What a cysteine hydrolase surface asks of a nanobody

The surface to be covered belongs to a cysteine hydrolase from Rhodospirillales. It mixes exposed aromatic and proline side chains with acidic, basic and small polar ones, so a binder meets greasy patches and charged spots side by side. The binder is a nanobody, a single antibody domain that reaches its target mainly through three loops, CDR1, CDR2 and CDR3. Every structure and every binding outcome below is computed from modelled complexes, not measured.

Target sequence: MLTANTALLAIDVQQAFEDPFWGRRNNPEMEDRALALMAAWRDAGRPVISVKHNSVEPASTLRPGQPGNDFKPGFEPRADEVLIEKTVNAAFIGTGLELELRRRAIGQIAVFGLTTDQCVSTTARVGANLGFEVLIVGDACAAFDQKAPDGQEVTAETLHLAHLTTLNTEFGRVVESGALIASLG
Starting nanobody sequence: QVQLQESGGGLVQAGGSLRLSCAASGNIDSDSAMGWYRQAPGKEREFVASISYDGYTYYADSVKGRFTISRDNAKNTVYLQMNSLKPEDTAVYYCAVRDRWSGSIESMVEYWGQGTQVTVSS

Backbone model:
């Protein structure tokens, strides 16, 4: 069940993640589901907060002033929406996100974006520790293939499921985008 | 360890073409991605183009339609065909390889070349 002012947090839906250097991704429909969520939130007059990762690493495609830093088409914040710019994985750290939520009396957040196992997971865990009720929109998140420390491949699907599993219950509740949209109305 | 050797840079008139090559020495993985970045004087290094082992390509908007990336997996070599060059394409071009995922969201590139200068005169 959603509160009347549940904020929707769009995490790091940026052009850089189209680069083959990221490797193979799960959830090819992630962006379509995320856009439907954003449209539904905006239509309901609920807060939408966009989070942009601004890498400080010199060679990163997520560094400001490069095409990879730009939001993917449709994910740009509106002029009246809060934009949070971060330099680490958690959207709360070193930013005004907590203050924005507190001053608006927002106690519940719904989080989606890139990647399930990094910025989404970290933000959800920190948000829960700060006392927010966190909904993780699992079908609007995605991860990439990675290699284990021993060199074995760990698939995007495995990382995605493992992080959603550990997020569910202890830090928040994993939900589907369609169920959230239906709850709005 | 992977070592990268770029070639093909130089001076060219606006509207002209250049072809950059980058040969990777060492043992690279079949899931590697290779690509090109560039850095103009006083600017940060920026993405140009990348290609997966399987041939999927991605281009910066500023070069789309003018530049073509390709690779020869048997030679561990990536190429950048640069057509319709403009003075704003002037930069040091760096070859890049992701052979093994670093685990860092901040940087996807594992190995960099030394760079090759491309100068486009008006």

Numbering is sequential along each chain. In the starting model, binder D29 and D31 (CDR1) form salt bridges with target K147, and framework E44 forms one with target R63. A33, A96, R98 and V109 lie against target F21, while I105 reaches target F17, W22, H53 and L62. The starting nanobody is the first parent; a candidate replaces it only when stated.

1. What happens if CDR2 keeps its aromatic ring but loses the hydroxyl, through the mutation Y58→F? In the parent, Y58 rests against target E18, D19 and P20.
Result: a predicted gain, and F58 is carried forward. The ring keeps those three neighbors and adds target Q15. The old hydroxyl has no hydrogen bond in the model, so a less polar ring probably suits this spot.

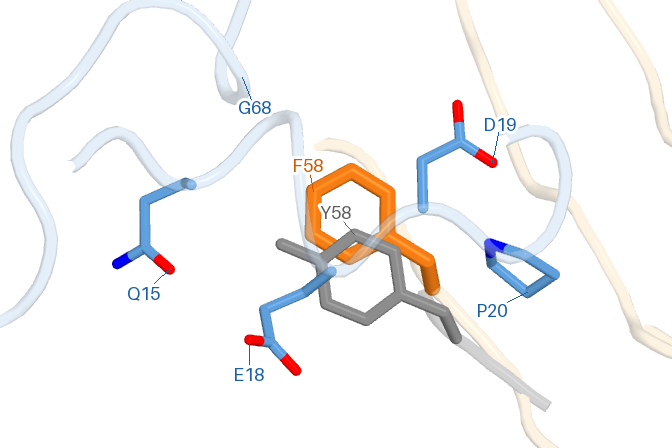
Close-up of Y58→F, with the old side chain gray, the new one orange, and target Q15, E18, D19, P20 and G68 blue. Dashes in these pictures mark polar contacts in a single prediction; the description keeps to bonds found in a majority of the models.

2. Can larger side chains fill in around the loops, with S50→Y in CDR2 plus V97→Y and G103→A in CDR3? Binder S50 hydrogen-bonds to target D19 and touches F21; V97 only grazes F21; G103 makes a backbone hydrogen bond to target Q118.
Result: this candidate shows a predicted loss, and the parent stays. Y50 keeps F21 but not the bond to D19, which Y37 picks up instead. A103 keeps its backbone bond and adds target Q146, while E44 gives up its salt bridge with R63. Losing that charge pairing may contribute, but the three mutations cannot be separated.

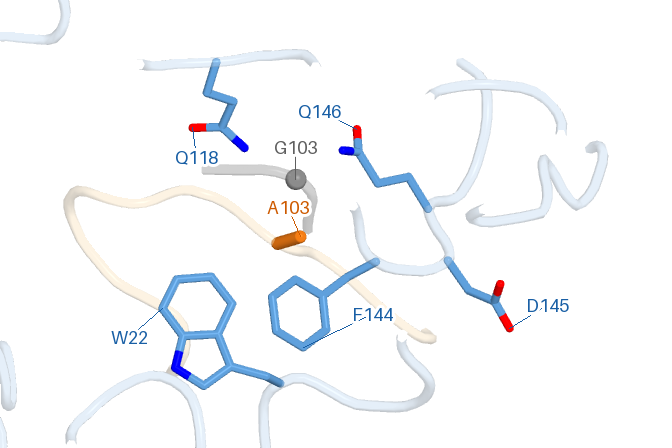
Close-up of G103→A, showing target W22, Q118, F144, D145 and Q146.

3. How does the interface take A33→W in CDR1 plus W101→K and S104→Y in CDR3? In the parent, A33 sits against target P20 and F21, W101 lies loosely near W22, D145, Q146 and K147, and S104 is lightly in touch with W22 and Q118.
Result: a large predicted loss; the parent is kept. The model settles on no reliable placement, so new contacts cannot be read. Crowding by the bulkier W33 and Y104 is possible, as is repulsion between K101 and target K147, but nothing here singles out one mutation.

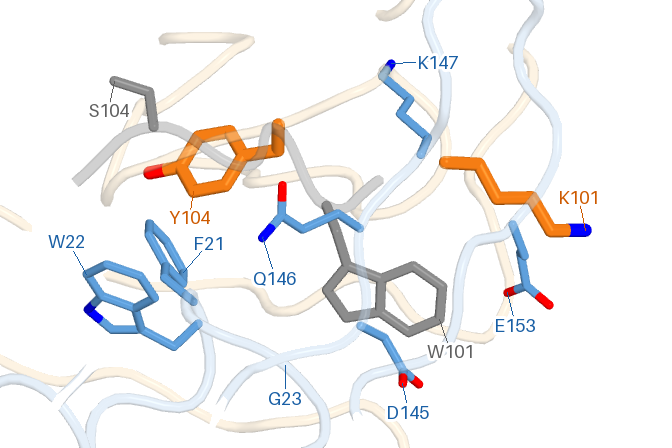
Close-up of W101→K and S104→Y, with the candidate laid onto the parent's pose and target F21, W22, G23, D145, Q146, K147 and E153 drawn.

4. Would a positive charge in CDR2 pair with the acid across from it? The mutation is S50→K, at the serine that hydrogen-bonds to target D19 and touches F21.
Result: the prediction is a large loss, so S50 remains. No dependable pose emerges from which to read new contacts. Opposite charges should attract, so charge alone does not explain this; the longer side chain may simply lack room.

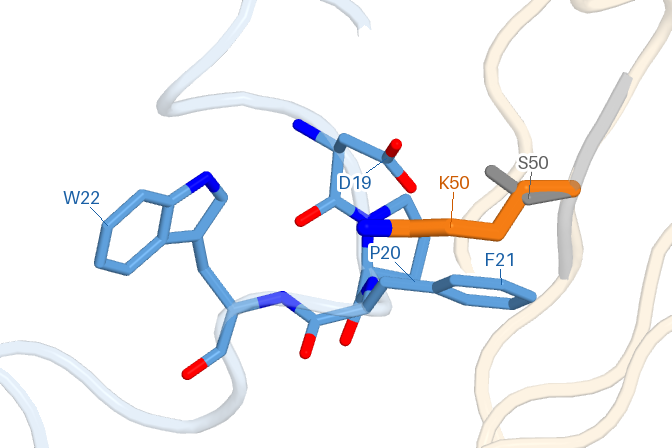
Close-up of S50→K, laid onto the parent's pose, with target D19, P20, F21 and W22 drawn.

5. What do three changes in size and shape do together: M34→L in CDR1, I51→F in CDR2 and G103→Y in CDR3? M34 and I51 have only slight contact with target F21 and P20 respectively, while G103 offers its backbone bond to target Q118.
Result: another large predicted loss, with the parent unchanged. The modelled arrangement is too uncertain to assign contacts. Bulk at 51 or 103 may be poorly accommodated, though the combination hides which mutation matters.

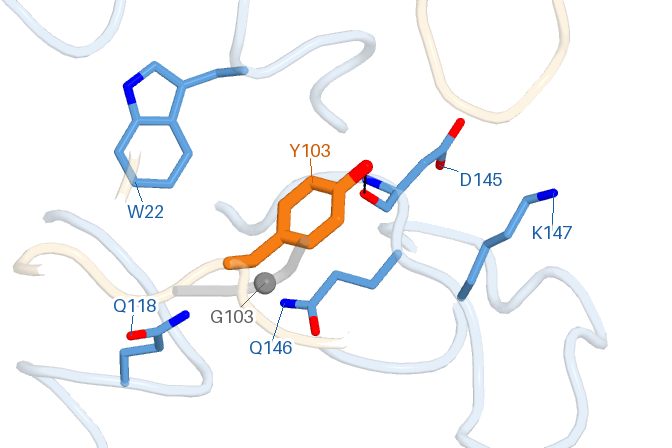
Close-up of G103→Y, with target W22, Q118, D145, Q146 and K147 drawn.

6. Does the CDR3 position facing a greasy pocket need a greasy side chain? I105→H tests this where the isoleucine packs against target F17, W22, H53 and L62.
Result: no clear predicted change, and the parent keeps I105. H105 has only light contact with target W22, H53, N89 and Q118. The smaller contact set carries no evident penalty, which suggests that the isoleucine's packing is not decisive.

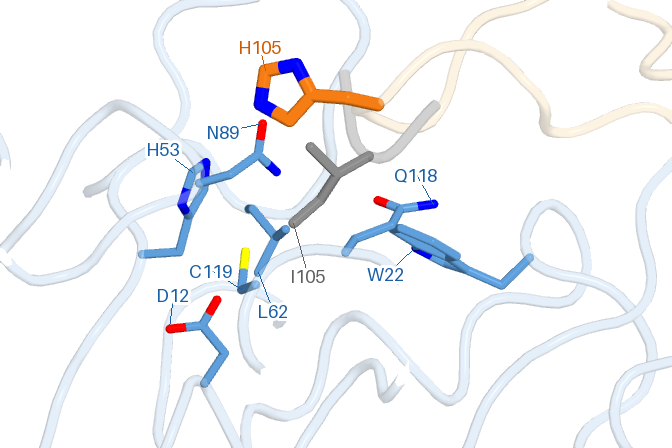
Close-up of I105→H, with target D12, W22, H53, L62, N89, Q118 and C119 drawn.

7. Is there space for a slightly larger nonpolar side chain in CDR1? A33→V enlarges the residue lying against target P20 and F21.
Result: there is a predicted gain, and V33 joins F58 in the new parent. V33 keeps both neighbors. Elsewhere F58 reaches target T61, R98 reaches A59 and R100 reaches F21, while E106 loses its contacts with S55 and E57. The added nonpolar surface probably suits the proline and phenylalanine.

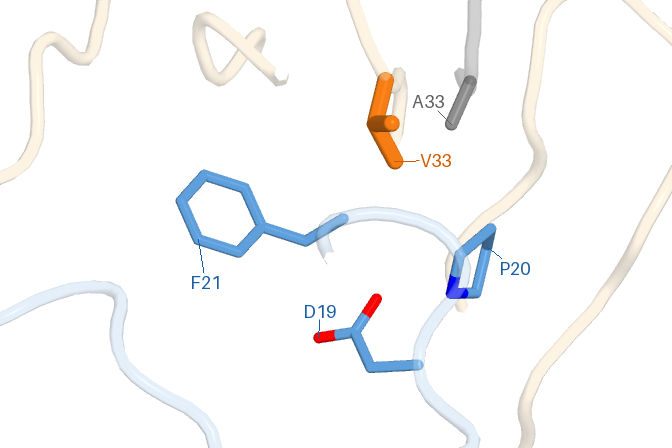
Close-up of A33→V, with target D19, P20 and F21 drawn.

8. Can CDR2 trade its polar contact for a greasy one? S50→I replaces the serine that hydrogen-bonds to target D19.
Result: a large loss is predicted, leaving the parent in place. The new contacts cannot be read with confidence. Isoleucine cannot make a side-chain hydrogen bond, and it is also bulkier than serine; either could count against it.

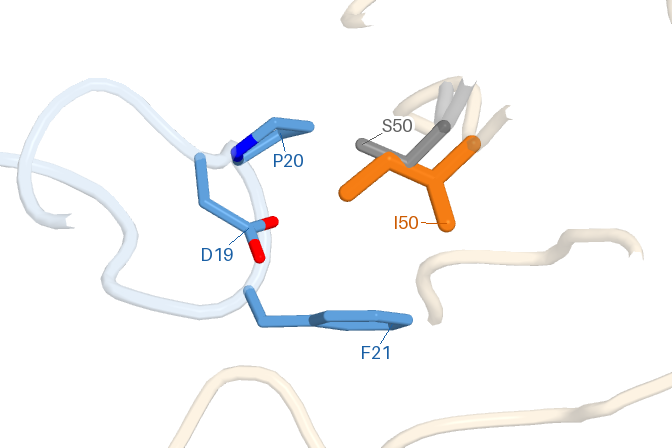
Close-up of S50→I, with target D19, P20 and F21 drawn.

9. Does CDR3 need a long, charged side chain at position 100? R100→N shortens it and removes its charge; the arginine lies against target F21 and G23.
Result: the candidate takes a predicted loss, and R100 stays. N100 still touches F21 but not G23. E106 regains target S55 and E57, yet R45 loses its backbone hydrogen bond to Q66, and R98 and M108 move off A59. The shorter side chain probably covers less of the target.

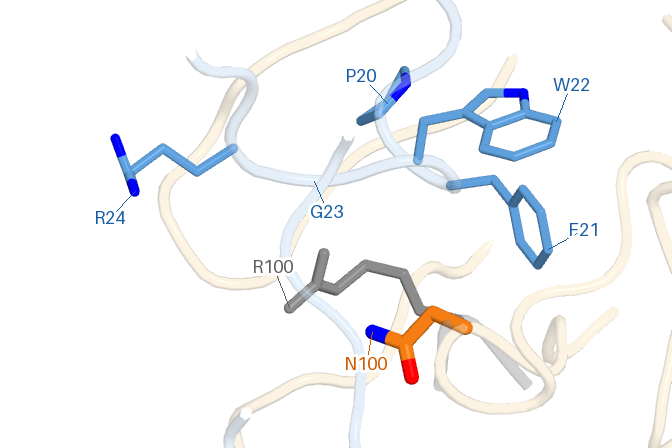
Close-up of R100→N, with target P20, F21, W22, G23 and R24 drawn.

10. How does CDR3 respond to a rigid residue at position 104? S104→P replaces a serine with slight contact to target W22 and Q118.
Result: a large predicted loss, and S104 is retained. With no trustworthy pose, the new contacts stay unknown. Proline restricts the backbone and may disturb the loop, although the parent's faint contacts do not themselves account for so large an effect.

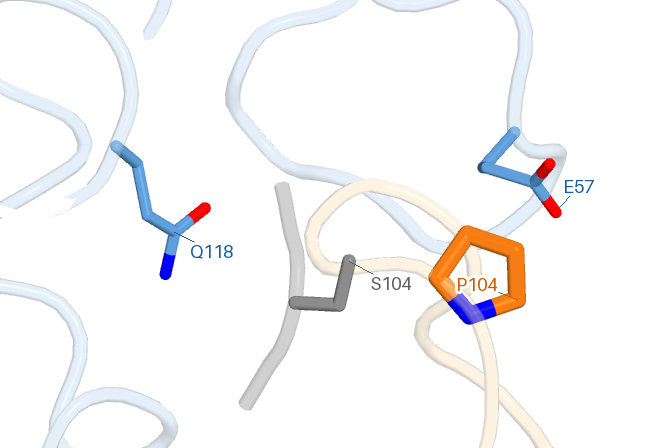
Close-up of S104→P, laid onto the parent's pose, with target E57 and Q118 drawn.

11. What if the rigid residue sits one place further along, as I105→P? In this parent, I105 packs against target W22, H53, L62 and C119 and makes a backbone hydrogen bond to Q118.
Result: a predicted loss, so I105 stays. P105 holds no lasting contact with the target. E106 gains a hydrogen bond to S55, but E110 loses its bond to the backbone of A59. Since histidine was tolerated here, proline's constraint on the backbone is a likelier cause than lost greasy packing alone.

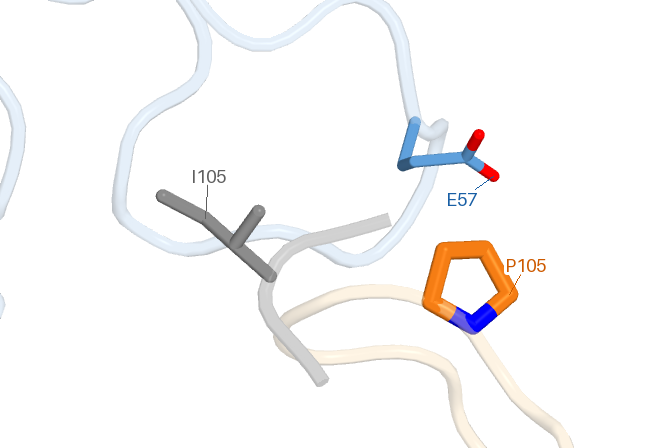
Close-up of I105→P, with the old binder laid onto the new pose and target E57 drawn.

12. How much rests on the glutamate near the end of CDR3? E110→A trims a side chain that touches target P58 and A59 and hydrogen-bonds to the backbone of A59.
Result: a loss is predicted, and the parent keeps E110. A110 makes no stable contact with the target, and R98 also leaves A59. Losing both the packing and the hydrogen bond is a plausible reason.

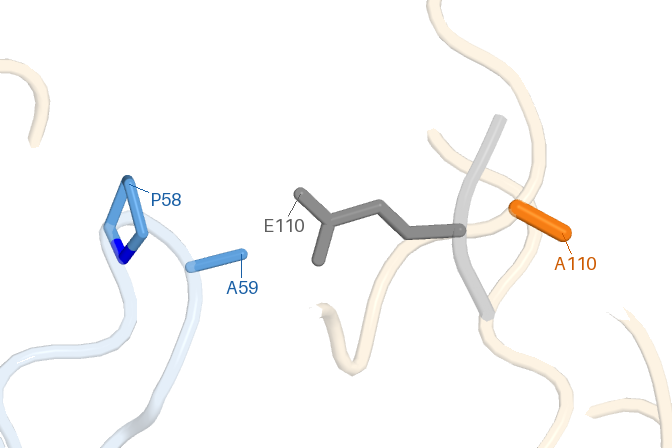
Close-up of E110→A, with target P58 and A59 drawn.

13. Can CDR3 be retuned at three places at once, with E106→D plus S107→G and E110→V? E106 is only loosely near target H53, E57, T87, V88 and N89; S107 skims E57; E110 holds A59 as before and touches P58.
Result: a large predicted gain, and all three mutations enter the new parent alongside V33 and F58. D106 hydrogen-bonds to and packs against H53 and S55, G107 lightly meets F21 and E57, and V110 keeps A59. The shorter acid may fit its polar neighbors better, but the gain belongs to the trio.

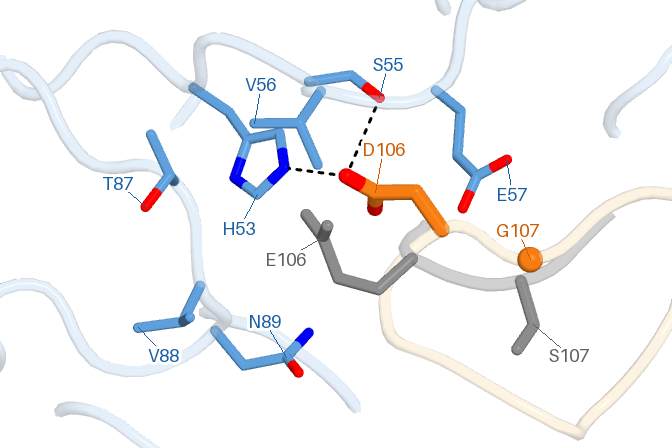
Close-up of E106→D and S107→G, with target H53, S55, V56, E57, T87, V88 and N89 drawn.

14. Does the exact shape of a greasy CDR2 residue matter? I51→L changes a side chain that only brushes target P20.
Result: the computed outcome is a loss, and I51 stays. L51 has the same faint contact with P20, so the contacts do not explain the difference.

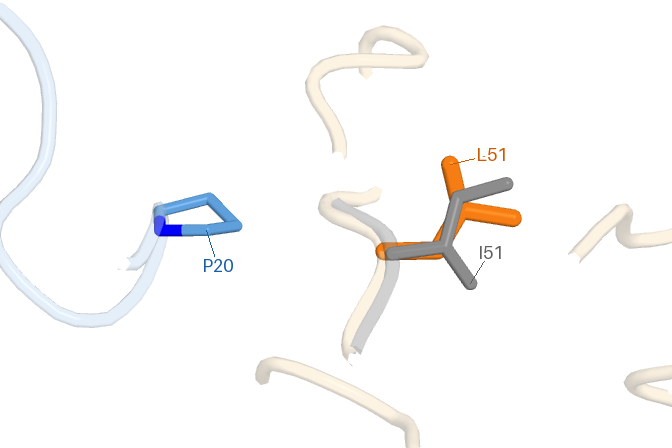
Close-up of I51→L, with target P20 drawn.

15. Will a ring at position 107 find a partner? G107→H enlarges the CDR3 glycine that lightly meets target F21 and E57.
Result: a predicted loss; G107 remains in the parent. H107 keeps only slight contact with E57. W101 gains Q146 and K147, and I105 gains W22, but D106 no longer packs on S55. The larger residue may disturb its neighbor.

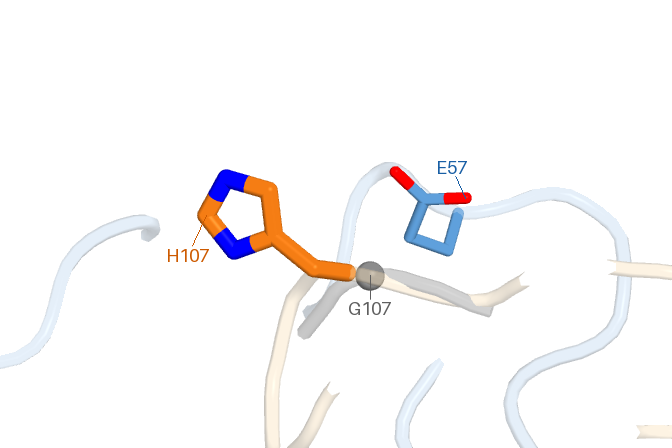
Close-up of G107→H, with target E57 drawn.

16. Is the arginine at CDR3 position 100 useful for its length or its polarity? R100→L keeps a sizeable side chain without charge; the arginine packs on target F21 and W22 and hydrogen-bonds to the backbone of W22.
Result: a large predicted loss, and the parent keeps R100. L100 still packs on both aromatics but loses the hydrogen bond, and R45 loses its backbone bond to Q66. Greasy contact alone therefore seems insufficient.

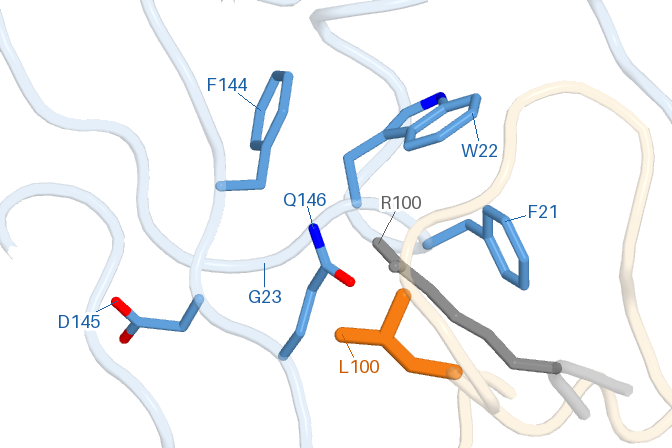
Close-up of R100→L, with target F21, W22, G23, F144, D145 and Q146 drawn.

17. What follows from changing three contact residues together: F58→S in CDR2 plus R100→W and D106→H in CDR3? F58 packs on target Q15, E18, D19 and T61; R100 holds F21 and W22; D106 bonds to H53 and S55.
Result: a large loss is predicted, and the parent stands. No clear pose supports new contacts. The candidate gives up an aromatic ring, a positive charge and an acid at once, so their shares cannot be told apart.

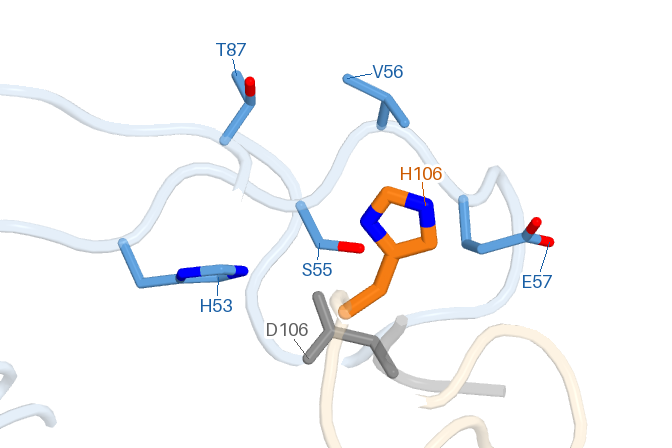
Close-up of D106→H, with target H53, S55, V56, E57 and T87 drawn.

The overall best is the parent from candidate 13, carrying A33→V, Y58→F, E106→D, S107→G and E110→V. Against the starting nanobody it shows a large predicted gain.

Final nanobody sequence: QVQLQESGGGLVQAGGSLRLSCAASGNIDSDSVMGWYRQAPGKEREFVASISYDGYTFYADSVKGRFTISRDNAKNTVYLQMNSLKPEDTAVYYCAVRDRWSGSIDGMVVYWGQGTQVTVSS

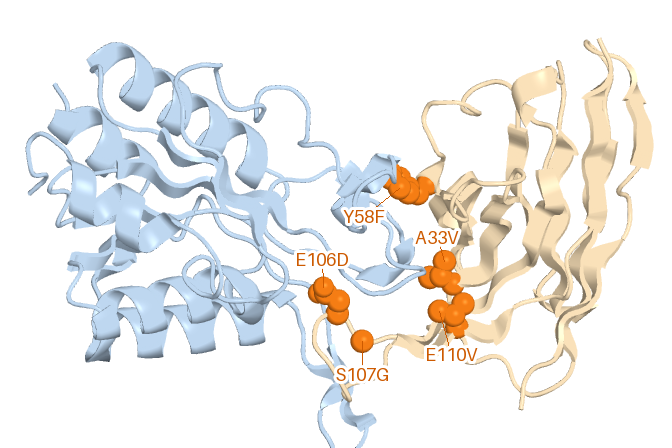
The whole final complex, with the target pale blue, the binder pale orange, and the side chains that differ from the start shown as orange spheres.

What the predictions favor is a binder that treats each patch differently. Near target P20 and F21, they favor a modest nonpolar side chain at binder position 33. Beside target D19, they favor a small serine at 50, able to hydrogen-bond; the lysine and isoleucine tried there alone both fare far worse. At 58, a phenylalanine ring suits the surface around Q15, E18, D19 and T61. At 100, arginine serves target F21 and W22 better than asparagine or leucine, pairing packing with a hydrogen bond.

Toward target H53 and S55, a short acid at 106 looks promising, as do glycine at 107 and valine at 110 against A59, but these three arrived together and their separate worth is unknown. Histidine at 107 and alanine at 110 are each disfavored. Position 105 tolerates histidine but not proline, and proline at 104 is worse still. Isoleucine at 51 is best left alone, for reasons the contacts do not show. The salt bridges from binder D31 to target K147 and from E44 to R63 persist in the final model; neither residue was varied, so keeping them is cautious advice, not a tested lesson.